An aspartate on a helix of the target, a bacterial DNA-binding regulator of the MarR family, drew polar side chains from both helices of a 66-residue minibinder. Nearby, another target helix offered a mostly nonpolar strip flanked by an arginine and a lysine. All structures and binding changes described here were predicted by a computational model, and none was observed experimentally.

Target sequence: MNQEDGQDLIDGAPLWPRGPTSVMHLVRRAAQRTATSWSAAVSSGLTQLQYAVLIVLDELGTCDQQTVGSRAGMDKATGTYVIDRMVQADLVQTHPDAANRRRKLITMTEAGRQLLAQTIVQAKVAEEKVVSRLSEAEQKTLIGLLSRLSGVKLLEGD

Starting binder: SLSERMLRFYRKKRRDFYDLYYDEALKIQAQGGDPEKMKKLLKKYLDFQKAMREFLKIYRKVKAAE

The two are predicted to dock like this:
Amino acid sequence: MNQEDGQDLIDGAPLWPRGPTSVMHLVRRAAQRTATSWSAAVSSGLTQLQYAVLIVLDELGTCDQQTVGSRAGMDKATGTYVIDRMVQADLVQTHPDAANRRRKLITMTEAGRQLLAQTIVQAKVAEEKVVSRLSEAEQKTLIGLLSRLSGVKLLEGD
Amino acid sequence: SLSERMLRFYRKKRRDFYDLYYDEALKIQAQGGDPEKMKKLLKKYLDFQKAMREFLKIYRKVKAAE
């Protein structure tokens, strides 16, 4: 009985379009690894998306909800839900843009800053664990490839 | 332009600060997590964030005047 041969053939989700491995499947597996590493390292109660929102605001200061959503990688519906939950938790505040009342501006609260201070260290530990199987050179290459794959532009000067 | 130089300075300052902050936070945790050292480090972090918010206000005024 060749149980290991059968297991190899059925391991993993649907294999698109290049046999036993697919980019779509591997991205899903990588996403599972980031979630596990986050859960193990982050004790602040922030989700990865809430953390991304705080990081965007830390970098840009007050900015509109569309910019926050785009930079944090959230579609409009997800962005609305996540921001509303963060307002309820007193991590951010919203207010209308005086120059365009149809826009919402998002500002980090003092409580949000304190929670970010704790979480940003833990998030670095989580990321290091995610990529720990790769050399520094491989990590740099991976970042470049993922930037191209996703369409996310890397910051200039880096 | 002046605003471009200010933005590069802002990004470098944030990068330099966070590198030191990570290292110091991890050292304190490895040494038993002394609450007084962590409190001092948190204050440095919050003071830095405040300084960076003020810098952004100035940067935006310079950018708008260009």

At the start, that aspartate, Asp58, formed a salt bridge with binder Arg14 and hydrogen bonds with binder Tyr18 and Gln49. The binder's first helix also covered target Ile120 and Val121, while its second met target Leu60, Arg113, Gln114 and Ala117. Each design below was made from, and compared with, the best binder so far, called the working design.

R53I replaced an arginine in the binder's second helix that lay against target Arg113 despite their like charges. The design underperformed in silico, and no reliable bound structure emerged. Packing by the long arginine may have been worth more than relief from repulsion.

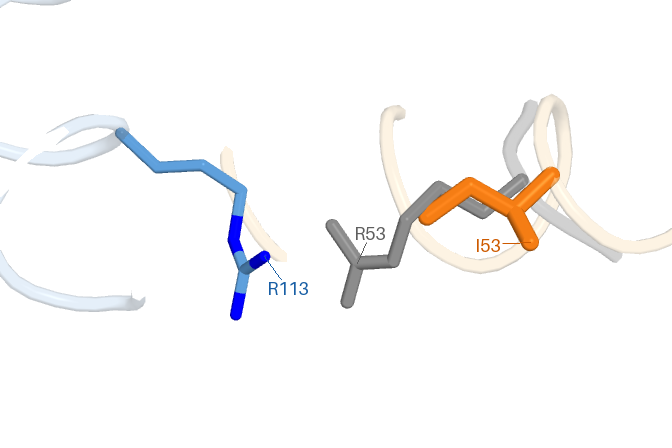
R53I beside target Arg113, with the old side chain in gray, the new one in orange and the target residue in blue. Dashes in these pictures mark polar contacts in a single prediction; a bond that most other predictions lack is treated as absent in the text.

R15K and Y21W came together in the first helix. Binder Arg15 had only grazed target Asp158, whereas Tyr21 hydrogen-bonded to the backbone of target Ala117 and rested on Ile120 and Val121. Predicted affinity decreased. The complex could not be modelled with confidence; tryptophan's bulk and missing hydroxyl were plausible causes, but neither substitution was tested alone.

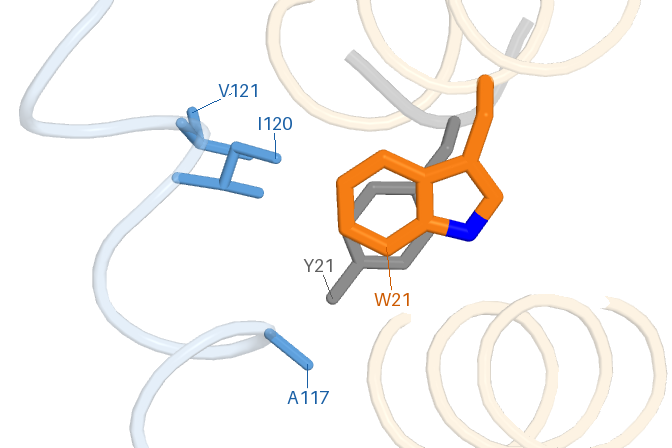
Y21W with target Ala117, Ile120 and Val121.

Y10R and Y45F changed a tyrosine on each binder helix. Tyr10 had hydrogen-bonded to the backbone of target Glu59, and Tyr45 had leaned on target Ala117. The modelled interface improved, and both substitutions entered the working design. Arg10 bonded to the backbone of target Asp58 and Glu59, while Phe45 touched target Leu116 as well as Ala117. A cation probably suited the acidic patch and a plain ring the nonpolar strip, though their shares could not be separated.

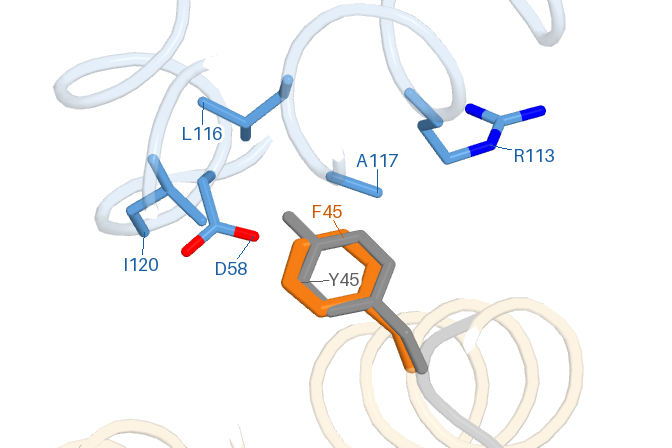
Y45F with target Asp58, Arg113, Leu116, Ala117 and Ile120.

Y22A removed a first-helix ring that lay across target Ile120, Val121 and Lys124. The result was a predicted gain, which was carried forward. Of those partners Ala22 kept only Lys124, but binder Arg15 now engaged target Asp158, and binder Tyr18 settled against target Asp58. The tyrosine may have been too bulky to let its neighbors seat well.

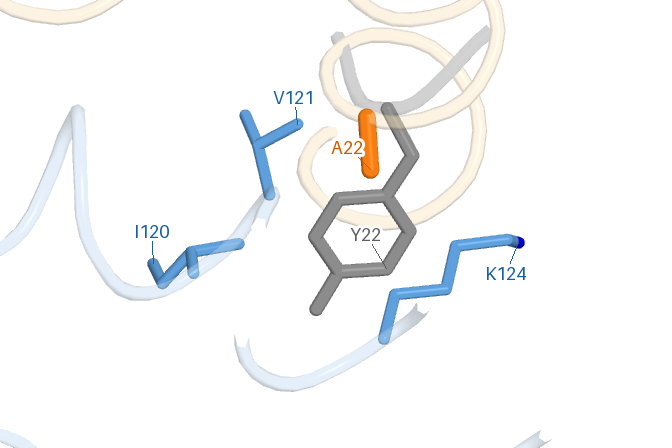
Y22A with target Ile120, Val121 and Lys124.

R53V shortened the binder arginine that rested on target Arg113. It was predicted to weaken binding and was dropped. Val53 scarcely reached Arg113, and binder Phe45 lost target Leu116. Like isoleucine, valine is short, branched and less favorable in a helix than arginine, which could explain both results.

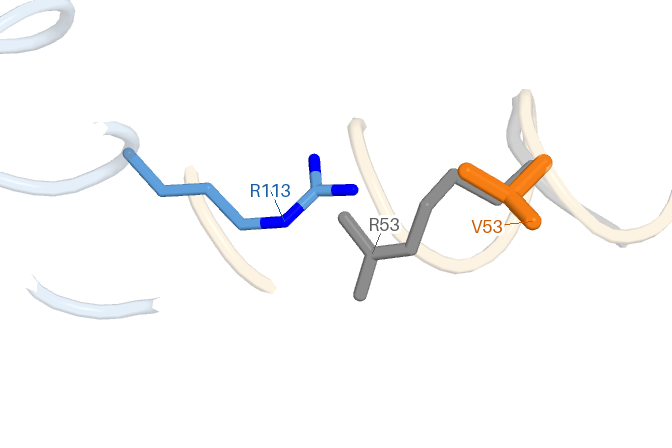
R53V beside target Arg113.

F45E put an acid in place of the binder ring that now contacted target Leu116, Ala117 and Ile120. The predicted loss was large, so Phe45 stayed. No trustworthy pose was available to inspect, but burying a carboxylate against nonpolar side chains would be expected to be costly.

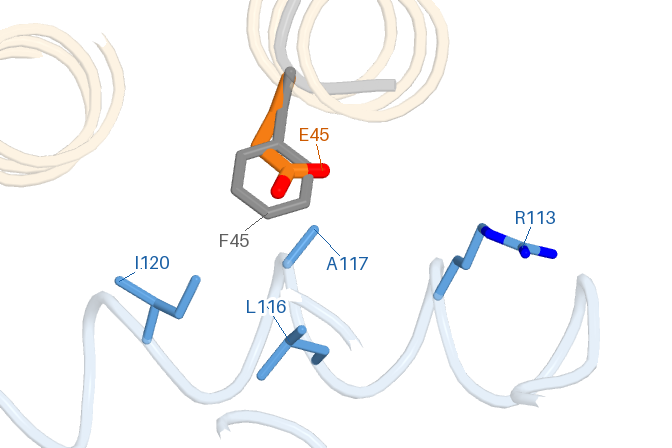
F45E with target Arg113, Leu116, Ala117 and Ile120.

Q29Y was paired with Q49R. Binder Gln29 had just brushed target Val121, while Gln49 hydrogen-bonded to target Asp58 and lay against Arg113. The pair underperformed the working design in silico. Tyr29 remained peripheral, and Arg49 formed a salt bridge with Asp58 but brought its charge close to Arg113. Binder Arg10 also lost its bond to the Asp58 backbone, so repulsion and displaced neighbors may have outweighed the new bridge.

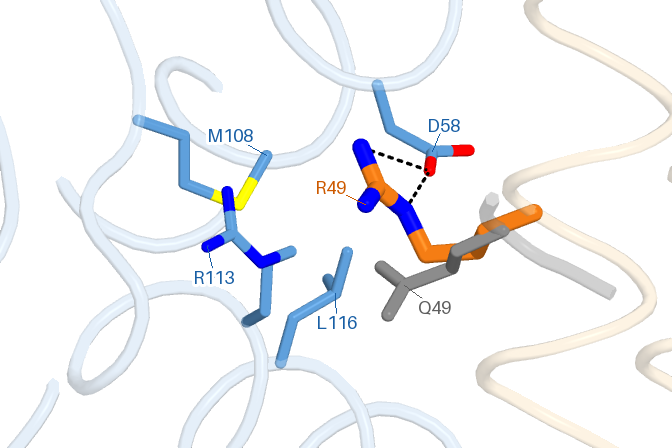
Q49R with target Asp58, Met108, Arg113 and Leu116.

R10N and F45Y altered the binder arginine that held the backbone of target Asp58 and Glu59, and the ring on target Leu116, Ala117 and Ile120. The modelled interface deteriorated, and neither was kept. Asn10 made no lasting contact. Tyr45 hydrogen-bonded to the backbone of target Arg113 and Ala117 but gave up Leu116 and Ile120. Either the shorter reach or the reduced nonpolar packing could have been responsible.

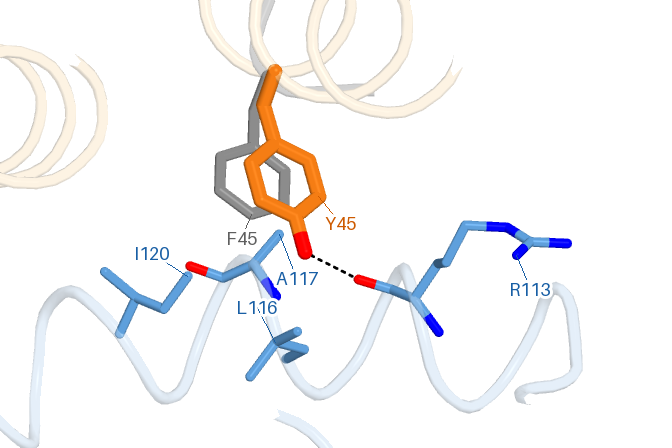
F45Y with target Arg113, Leu116, Ala117 and Ile120.

L46T exchanged a second-helix leucine that touched target Arg113 and Gln114. Predicted affinity was about the same, and the leucine was retained. Thr46 had no steady partner, and binder Gln49 lost its hydrogen bond to target Asp58, suggesting that neither that bond nor the leucine's packing was decisive.

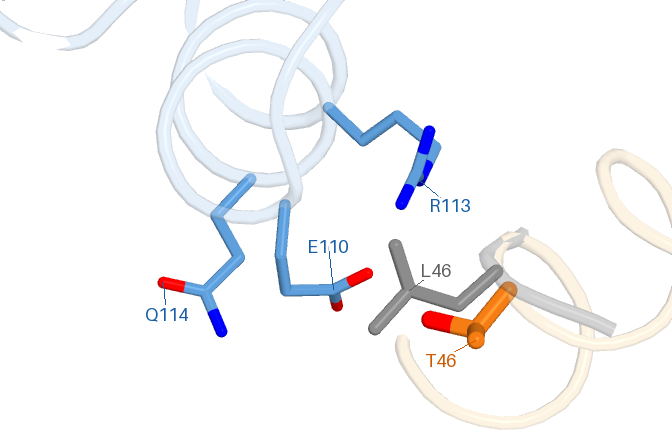
L46T with target Glu110, Arg113 and Gln114.

F45L and Q49M replaced the binder's ring on the nonpolar strip and its glutamine between target Asp58 and Arg113. Together they brought a predicted loss and were set aside. Leu45 touched only target Ala117, while Met49 lay against target Arg113 and Leu116 without bonding to Asp58. Binder Tyr21 also lost its hold on Ala117, so the cost may have spread to the first helix.

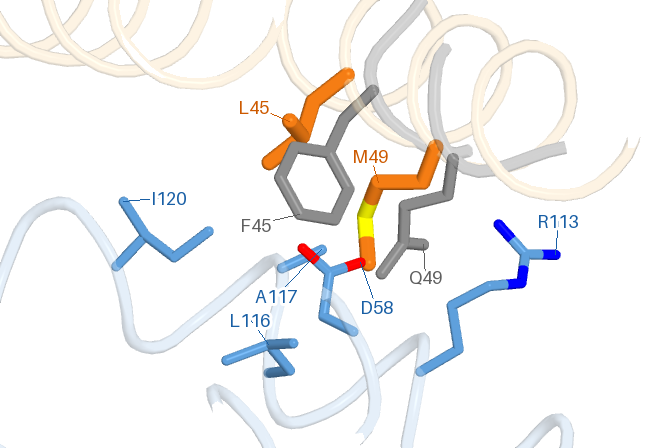
Q49M and F45L with target Asp58, Arg113, Leu116, Ala117 and Ile120.

Q49F changed that glutamine alone, removing the amide bonded to target Asp58. Predicted affinity fell, leaving Gln49 in place. Phe49 pressed against target Asp58, Met108 and Arg113, but binder Leu46 and Arg53 lost their packing. The ring probably crowded its neighbors and made a poor partner for the carboxylate.

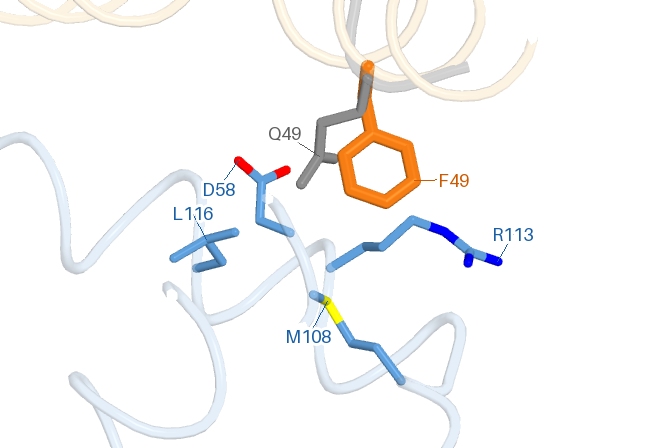
Q49F with target Asp58, Met108, Arg113 and Leu116.

D23E lengthened a first-helix acid that formed a salt bridge with target Lys124. The design performed about equally in silico and was not adopted. Glu23 made no persistent contact, implying that the bridge contributed little, as is common for ion pairs exposed to water.

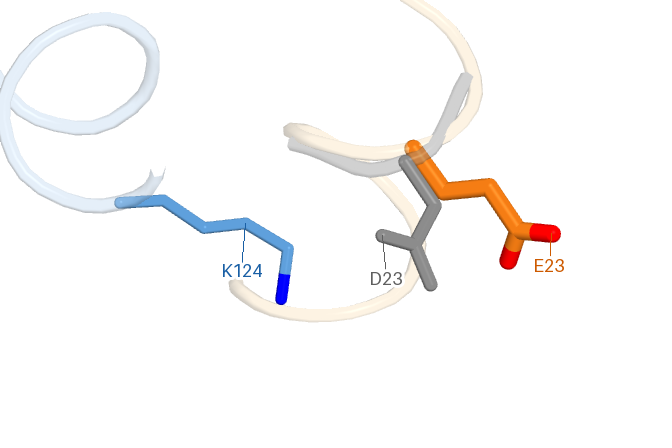
D23E beside target Lys124.

L7W and L42V changed a leucine on each binder helix. Leu7 had no regular target contact, and Leu42 only skimmed target Ala117. This design outperformed the working design in silico and replaced it. Trp7 reached target Glu59 and Leu60, Val42 stayed marginal, and binder Tyr21 regained target Ile120. The surface covered by the large indole seemed the likelier cause, although no design isolated it.

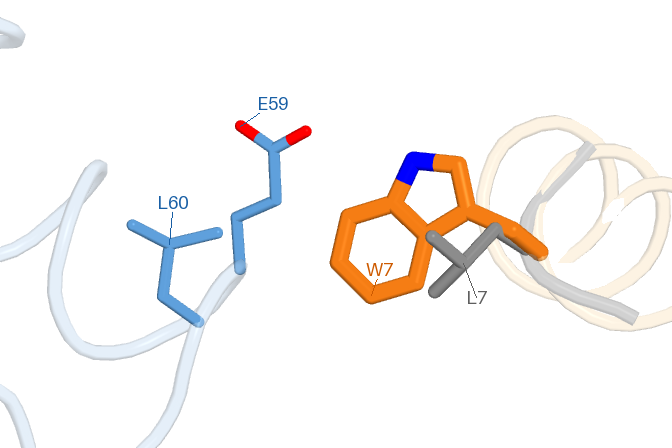
L7W with target Glu59 and Leu60.

A22T enlarged the binder alanine, which by then made only glancing contact with target Val121 and Lys124. The substitution was predicted to strengthen binding and joined the working design. Thr22 fitted against target Ile120, Val121 and Lys124 and hydrogen-bonded to the lysine. Binder Arg11 and Arg60 also gained bonds to the backbone of target Glu156 and Thr62, respectively. Threonine apparently filled space that alanine left empty, without tyrosine's bulk.

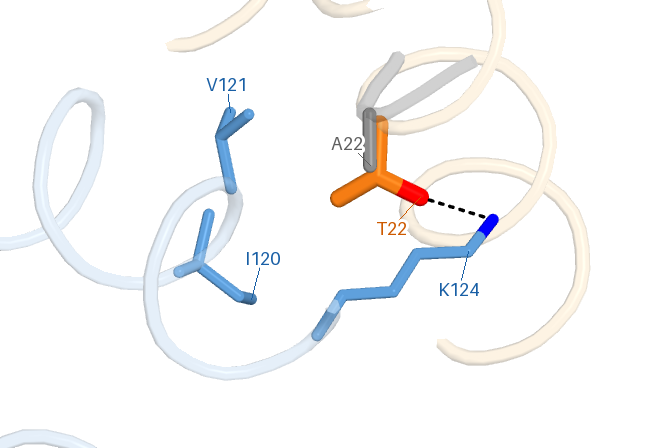
A22T with target Ile120, Val121 and Lys124.

R60H replaced a second-helix arginine that hydrogen-bonded to the backbone of target Leu60 and Thr62. Predicted binding hardly changed, and the arginine stayed. His60 found no stable partner, so those bonds appeared dispensable.

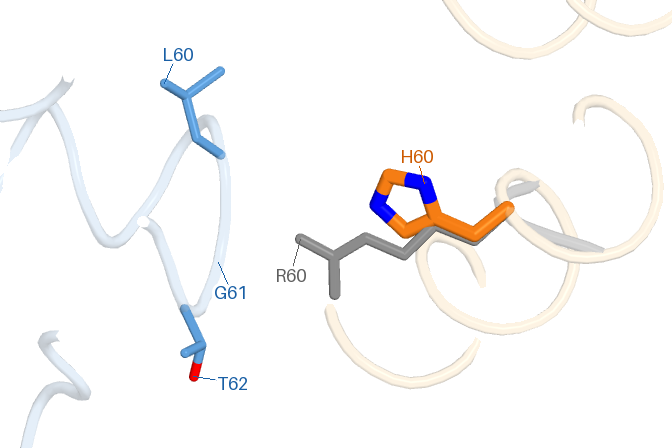
R60H with target Leu60, Gly61 and Thr62.

I58E introduced a charge at binder Ile58, a second-helix residue with no sustained target contact. There was no clear predicted gain or loss, and the working design stood. The glutamate also stayed clear of the target, consistent with a position outside the interface.

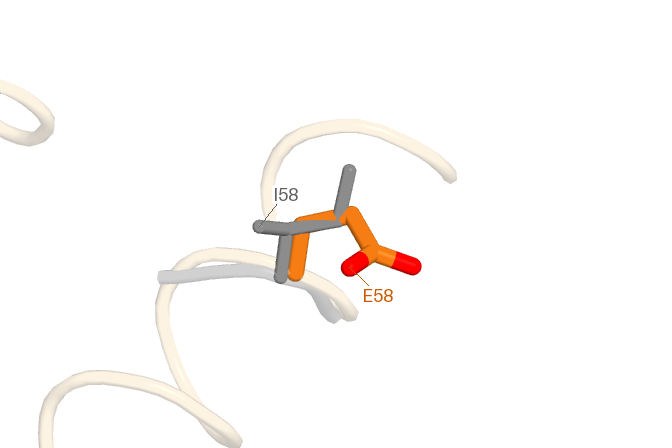
I58E on the binder, with no target residue near enough to be drawn.

F45L and R60V replaced the binder's ring on target Leu116, Ala117 and Ile120 and its arginine on the backbone of target Leu60 and Thr62. The modelled interface deteriorated sharply. Leu45 retained only Ala117, Val60 had no steady contact, and binder Gln49 lost its bond to target Asp58. Since histidine had been tolerated at binder position 60, losing the ring was the likelier cause, though valine may have added a cost of its own.

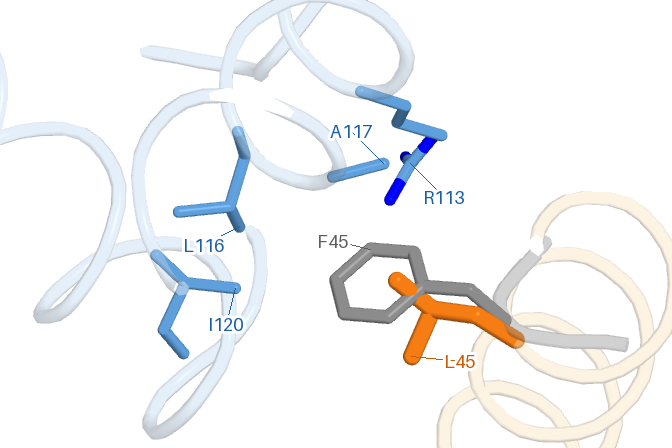
F45L with target Arg113, Leu116, Ala117 and Ile120.

The best design overall carried L7W, Y10R, Y22T, L42V and Y45F. It far outperformed the starting binder in silico, and its interface was predicted with confidence.

Final binder: SLSERMWRFRRKKRRDFYDLYTDEALKIQAQGGDPEKMKKLVKKFLDFQKAMREFLKIYRKVKAAE

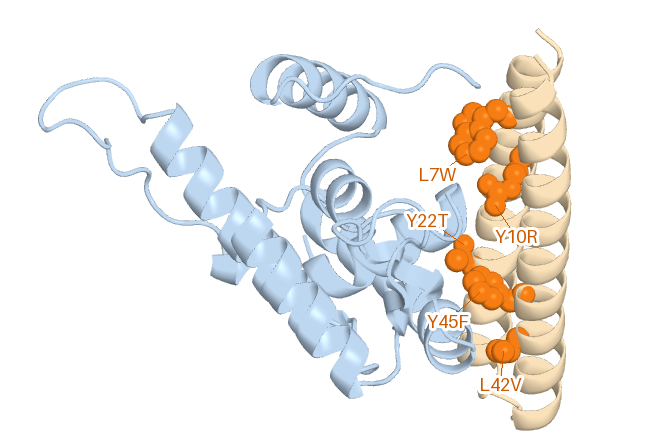
The whole final complex, with the target in pale blue, the binder in pale orange and side chains that differ from the start as orange spheres.

The predictions favored a binder that served both parts of the site. Around target Asp58 and Glu59, that meant cations and hydrogen-bond donors: binder Arg10, Arg14, Tyr18 and Gln49, with Trp7 covering target Glu59 and Leu60. Arg14 and Tyr18 were never varied, so their case rested on contacts alone. Along the target's nonpolar strip, the preferred binder residues were phenylalanine at 45, tyrosine at 21 and a compact threonine at 22, with the long Arg53 lying against target Arg113.

The predictions disfavored an acid at binder position 45, a large ring at 22 or 49, and short branched side chains at 53. Leucine or tyrosine at 45, tryptophan at 21, and arginine or methionine at 49 also looked unfavorable, though only in paired substitutions. Binder positions 23, 46, 58 and 60 each tolerated a change. An added hydrogen bond or salt bridge did not ensure a predicted gain, and was best judged alongside the packing lost around it.